Mutating a nanobody against PZ12b

Our target was PZ12b, from Campylobacterales: MLTIETSKKFDKDLKILVKNGFDLKLLYKVVGNLATEQPLEPKYKDHPLKGDLKDFRECHLKPDLLLVCQIKKQENTLFLVRLGSHSELF

The starting nanobody, numbered sequentially along its chain, was: QVQLVESGGGVVQPGRSLRLSCAASGFRISLYVMGWYRQAPGKQRELVASIDIFGVLTNYADSVKGRFTISRDNSKNTMYLQMNSLKPEDTAVYYCATYDDLDTDPDDAEHWGQGTQVTVSS

Modelled complex:
Amino acid sequence: MLTIETSKKFDKDLKILVKNGFDLKLLYKVVGNLATEQPLEPKYKDHPLKGDLKDFRECHLKPDLLLVCQIKKQENTLFLVRLGSHSELF
Amino acid sequence: QVQLVESGGGVVQPGRSLRLSCAASGFRISLYVMGWYRQAPGKQRELVASIDIFGVLTNYADSVKGRFTISRDNSKNTMYLQMNSLKPEDTAVYYCATYDDLDTDPDDAEHWGQGTQVTVSS
């Protein structure tokens, strides 16, 4: 199982979403699958990002709710970078 | 085989500090929400603090806010409760528990420890 770490920006993103009533069960399910290297269902559209962000991945918890993360295989780490809408993150 | 074991309890004077540990064996805490509960004689068990799987979302009972700090170290498979400025009303048996979400209802706990006694008295 990958070690789960979070960025300071992710922590802030998460606190804002929870304050606004976001259901953490969905996030925990997706993070659990990523950390155990289990396949995500196609609806989550997990894919690598391009360009300057090529070392990062995004998945869609909802149509406009994105988790941006990085899998650091050599460090056995799943790093959670951002959580939010497309407009907030890009 | 699956076990939570609390430690670090004891008898201390008011105003002193204790650090409780909750060590898991037979499973990994990494994907569990965790909490500390306490039960004083003749009282119901109450939630003291909880911590999410990331260590980002914490919750505290009003009676301990600013004095107690919950934390976790998943690499050591252990949760902690730092208890500062202890008062006689903090006297209780302290239990740790695991949950699969932030609804830390004691009836929904996956695992419970056996408890560690904390006594605060002159």

Every structure and every effect on binding here came from a computer prediction, and none was measured.

Round one tried V33Y in the binder's CDR1, where valine lay against target Y28. Seemingly, the variant's predicted affinity was far below that of the parent sequence, the best design so far. No reliable bound structure emerged; perhaps tyrosine was too bulky beside the target's ring.

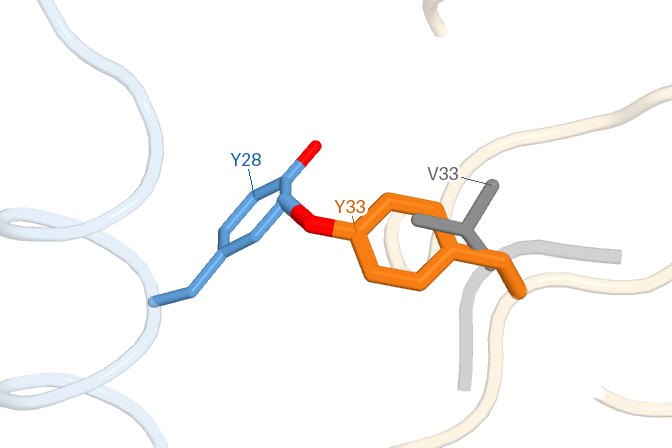
V33Y beside target Y28, with the old side chain gray, the new one orange and target residues blue. Dashes in these pictures mark polar contacts in a single prediction; the discussion ignores those that don't recur across predictions.

Round two was V56F+L57Y+D100Q+L102D. In CDR2, V56 touched target D11, L14 and K15, and L57 touched target L14, K15, V18 and L24. In CDR3, D100 grazed target Y28 and L102 met target L24. Once scored, the combination was predicted to be severely detrimental. It could not be placed confidently, possibly because two aromatic rings crowded the target helix.

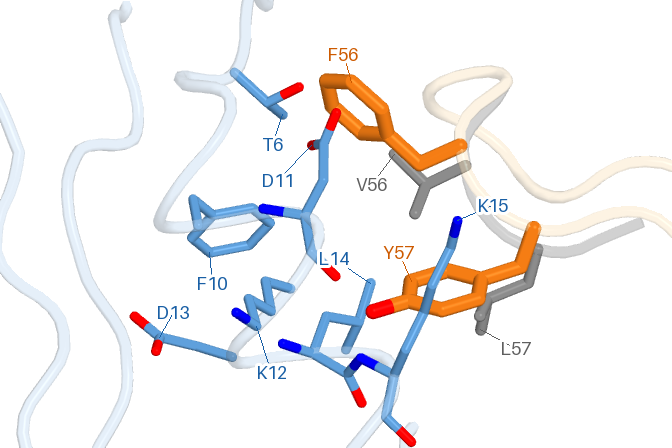
V56F+L57Y, laid onto the earlier pose, near target D11, L14 and K15.

In round three, D101Y replaced a CDR3 aspartate that formed a salt bridge with target K25. With this on the binder, predicted binding was about flat, and the parent sequence stayed. The tyrosine lay against target Y28 and G32, while binder L102 shifted from target L24 to K29. New packing may have offset the lost charge pair.

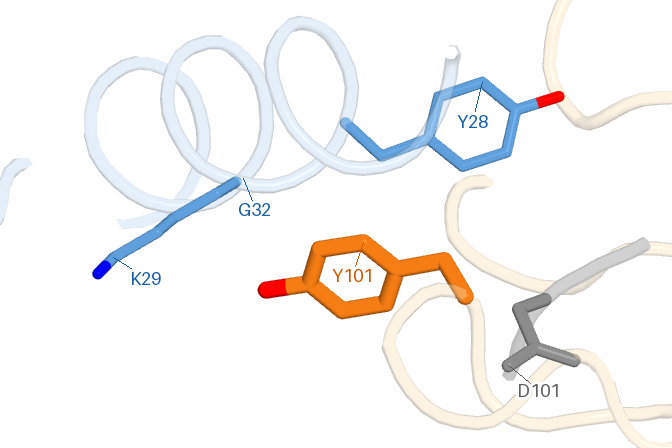
D101Y near target Y28, K29 and G32, with the old binder laid onto the new pose.

Round four, D52I+I53L, changed two CDR2 neighbors of target Y28: D52 hydrogen-bonded to it and I53 rested against it. Scored against the target, the variant showed a large loss in predicted affinity. No dependable pose remained. Isoleucine's side chain cannot make that hydrogen bond, which may have contributed.

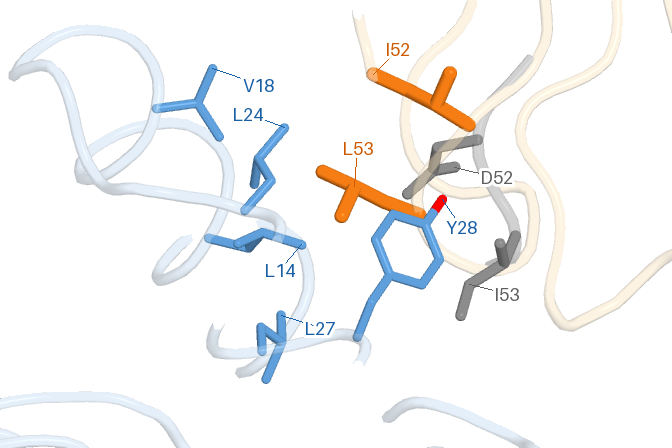
D52I+I53L near target L14, L24 and Y28.

Round five combined S30T+D52I+I53Y+L57D. Binder S30, in CDR1, touched target M1, D52 and I53 met target Y28, and L57 covered the patch around target L14. The set seemed to diminish predicted affinity sharply. The binder's placement became uncertain, and putting a charge against a largely hydrophobic patch was one of several possible causes.

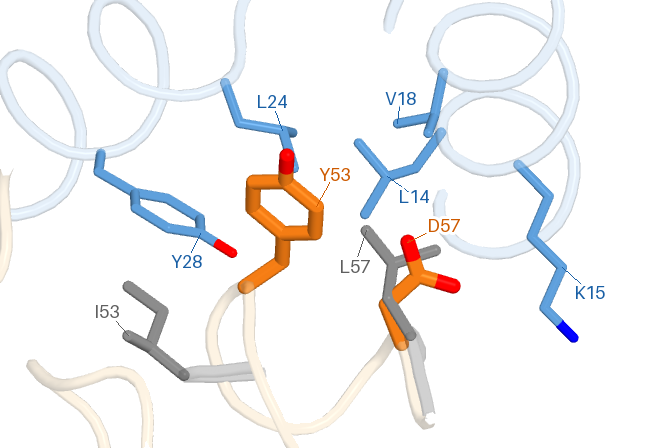
I53Y+L57D, laid onto the earlier pose, near target L14, V18 and Y28.

Round six was F54M. This CDR2 phenylalanine sat among target I4, T6, F10, L14, L27, Y28, V31 and L80. If methionine went in, the prediction was severe impairment. No trustworthy complex was found. Methionine is also hydrophobic, so this pocket between helices and strands probably depended on the ring's broad, rigid shape.

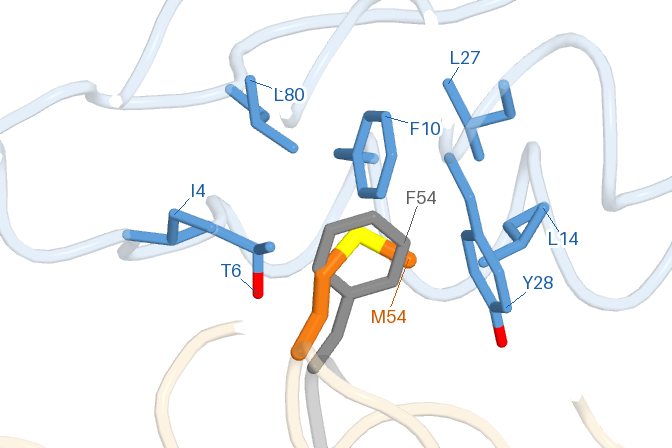
F54M among target I4, F10, L14, L27 and L80.

Round seven tried S30Q, at the serine touching target M1. The variant's predicted affinity appeared higher, and it became the parent sequence. Glutamine hydrogen-bonded to the backbone of target L2 and I4 and leaned on T3 and I4, although binder L31 lost contact with target G32. The longer amide side chain probably reached a strand edge that serine could not.

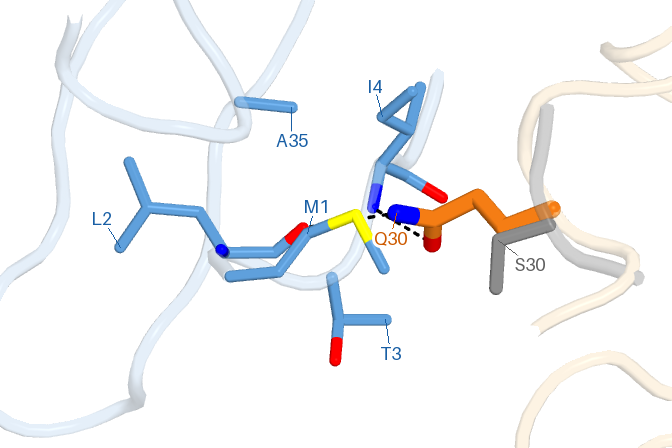
S30Q beside target M1, L2, T3 and I4.

Round eight was I53N+V56L+L57T+D101E. Binder I53 met target Y28, V56 and L57 lay along target L14 and K15, and D101 paired with target K25. The computed verdict was strongly detrimental. There was no reliable pose to inspect, but the more polar residues at 53 and 57 may have weakened hydrophobic packing.

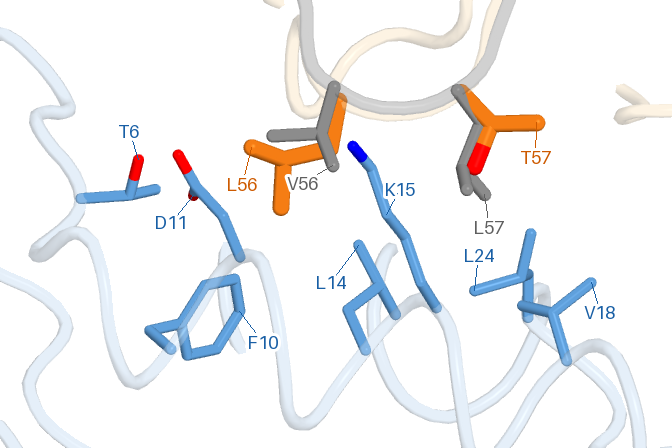
V56L+L57T, laid onto the earlier pose, near target D11, L14 and K15.

Round nine, L31Q+I53M, changed binder residues touching target M1 and Y28, respectively. With these on the binder, predicted binding went down. Both contacts survived, and glutamine added a hydrogen bond to the backbone of target G32, so the contacts did not explain the decline.

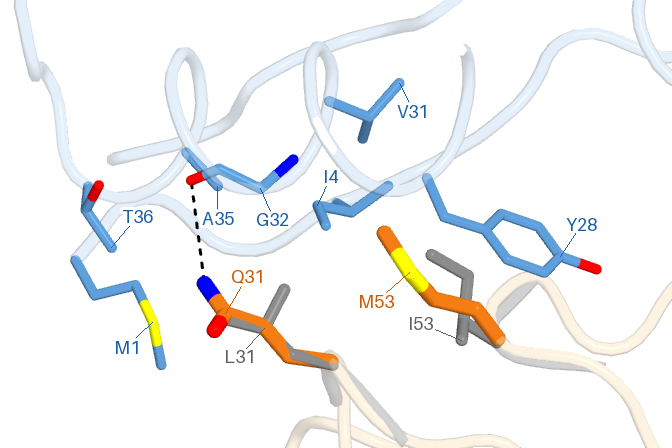
L31Q+I53M near target M1, Y28 and G32.

Round ten brought Q30M+L31P+I53L+L102Y. Binder Q30 held the target backbone, while L31, I53 and L102 touched target M1, Y28 and L24, respectively. Against the target, this variant showed a steep loss in computed affinity. Its pose was unresolved. Methionine lacks glutamine's amide and proline constrains a loop, so either could have disturbed CDR1's hold.

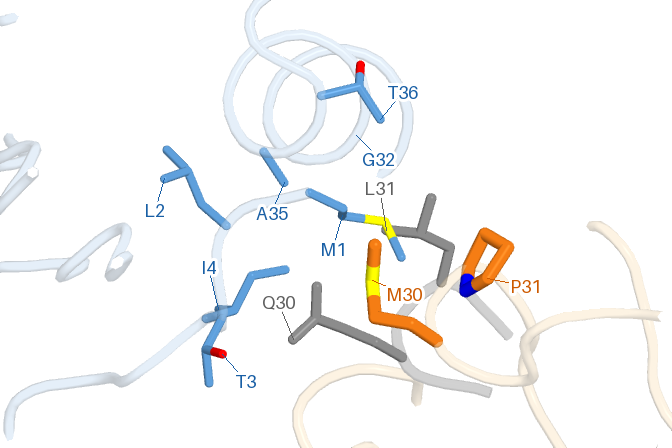
Q30M+L31P near target M1, L2 and I4.

Round eleven was L31F+Y99P+D100E+D107T. Binder L31 touched target M1 and D100 grazed target Y28, while Y99 and D107, in CDR3, had no lasting target contact. The mutations seemed to leave predicted affinity roughly intact and were not kept. Phenylalanine spread across target M1, I4, G32, A35 and T36. Binder E100 took over the salt bridge to target K25 from D101, and binder L102 left target L24. Gains and losses may have canceled.

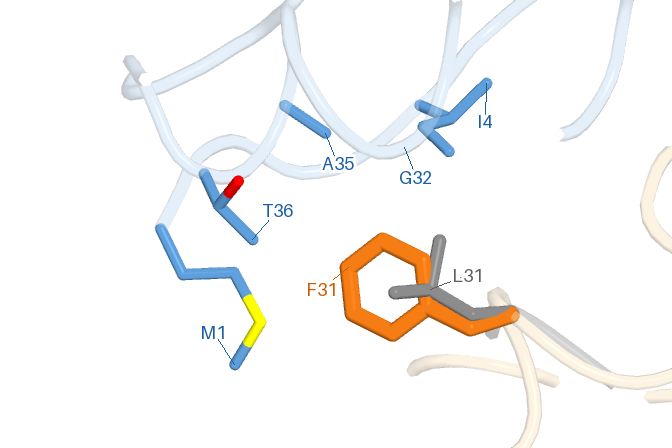
L31F beside target M1, I4, G32, A35 and T36.

Round twelve tried I53L alone, at the binder's contact with target Y28. If leucine was introduced, essentially no change in binding was expected, and the parent sequence stood. Leucine rested on the same ring, apparently an equivalent fit. That pointed to D52I as the likelier problem in round four.

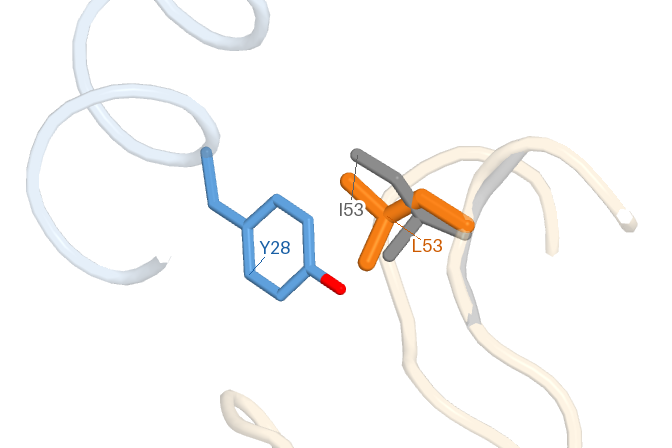
I53L beside target Y28.

Round thirteen was Q30Y+D52F+I53H+L57I. Binder Q30 bonded to the target backbone, D52 now only brushed target L14 and Y28, I53 met target Y28, and L57 met target L14 and K15. Predicted affinity appeared far lower than the parent sequence's. No convincing pose emerged; losing the amide or crowding the interface with rings could have been responsible.

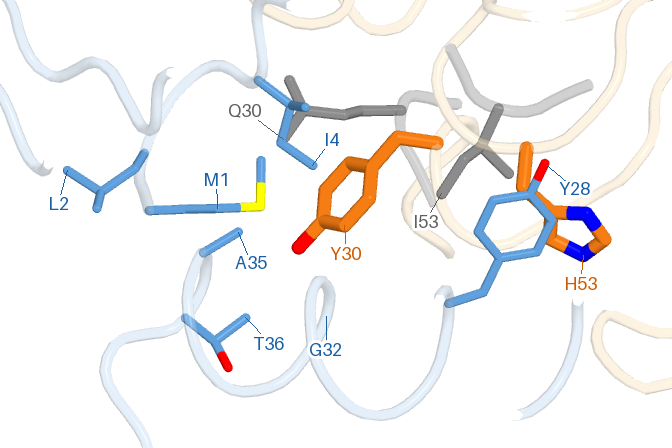
Q30Y+I53H near target L2, I4 and Y28.

Round fourteen tested I53Y, again replacing the isoleucine against target Y28. Once scored, it was predicted to be detrimental. Tyrosine still touched that residue, so the contacts offered no clear explanation, though the site may favor a compact aliphatic side chain.

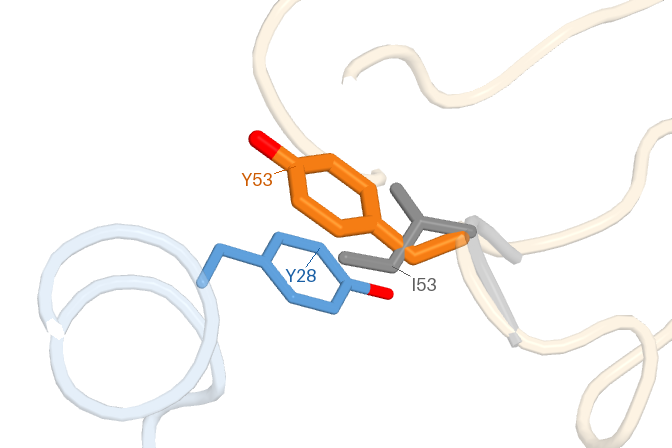
I53Y beside target Y28.

Round fifteen combined I53L+L57I+D100E+D108N. Binder I53 lay against target Y28, D100 grazed it, L57 touched target L14 and K15, and D108, in CDR3, had no persistent target partner. With these on the binder, predicted binding went up, giving a new parent sequence. Isoleucine at 57 also reached target V18, while the other positions' contacts were unchanged. A closer fit to the helix was plausible, but no single mutation could be credited.

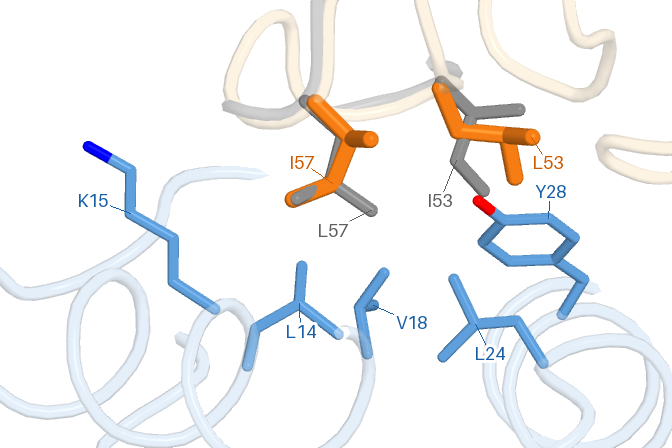
I53L+L57I near target L14, K15, V18 and Y28.

Round sixteen was R28P+Y99G. Binder R28, in CDR1, touched target M1, and Y99 made no consistent target contact. Scored against the target, the variant gained predicted affinity and was carried forward. Proline kept the contact with target M1, and binder D52 now rested against target Y28. Proline stiffens a backbone and glycine loosens it, so the loops may have settled more favorably, though the two effects were not separated.

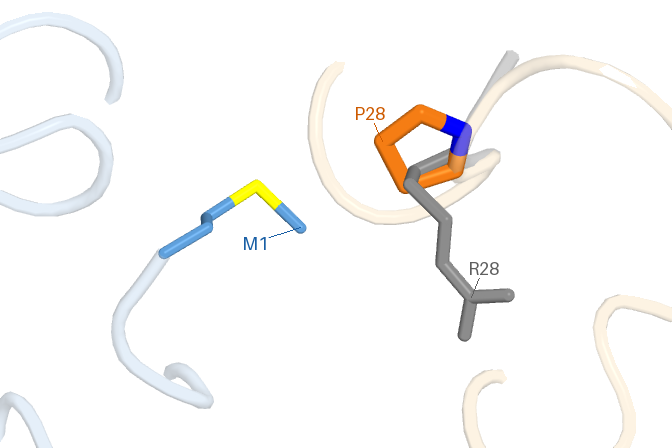
R28P beside target M1.

The best design overall therefore carried R28P+S30Q+I53L+L57I+Y99G+D100E+D108N. It was predicted to bind far better than the starting nanobody, with moderate confidence in the modeled interface.

Its sequence was: QVQLVESGGGVVQPGRSLRLSCAASGFPIQLYVMGWYRQAPGKQRELVASIDLFGVITNYADSVKGRFTISRDNSKNTMYLQMNSLKPEDTAVYYCATGEDLDTDPDNAEHWGQGTQVTVSS

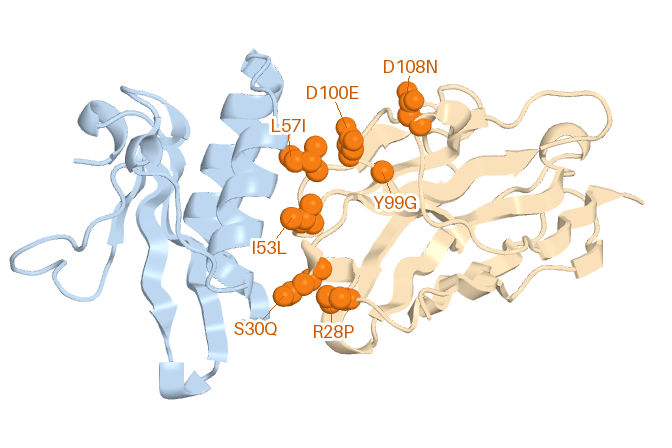
The whole final complex, with the target pale blue, the binder pale orange and side chains that differ from the start as orange spheres.

So what did this target want from a binder? The predictions favored phenylalanine at binder position 54, filling the hydrophobic pocket, and glutamine at 30, hydrogen-bonding to the backbone of target L2 and I4. Around target Y28, they favored a small valine at binder position 33, a hydrogen-bonding aspartate at 52, and leucine or isoleucine at 53. Compact, branched residues at 56 and 57 suited the helix bearing target L14 and K15. Binder P28 and L31 covered target M1, the proline having helped in company with glycine at 99. The salt bridge from binder D101 to target K25 was retained but appeared replaceable.

The predictions argued against tyrosine at binder position 33 or 53 and methionine at 54. More tentatively, since these came only in combinations, they disfavored hydrophobic replacements at 52, larger residues at 56, polar or charged residues at 57, and giving up the glutamine at 30.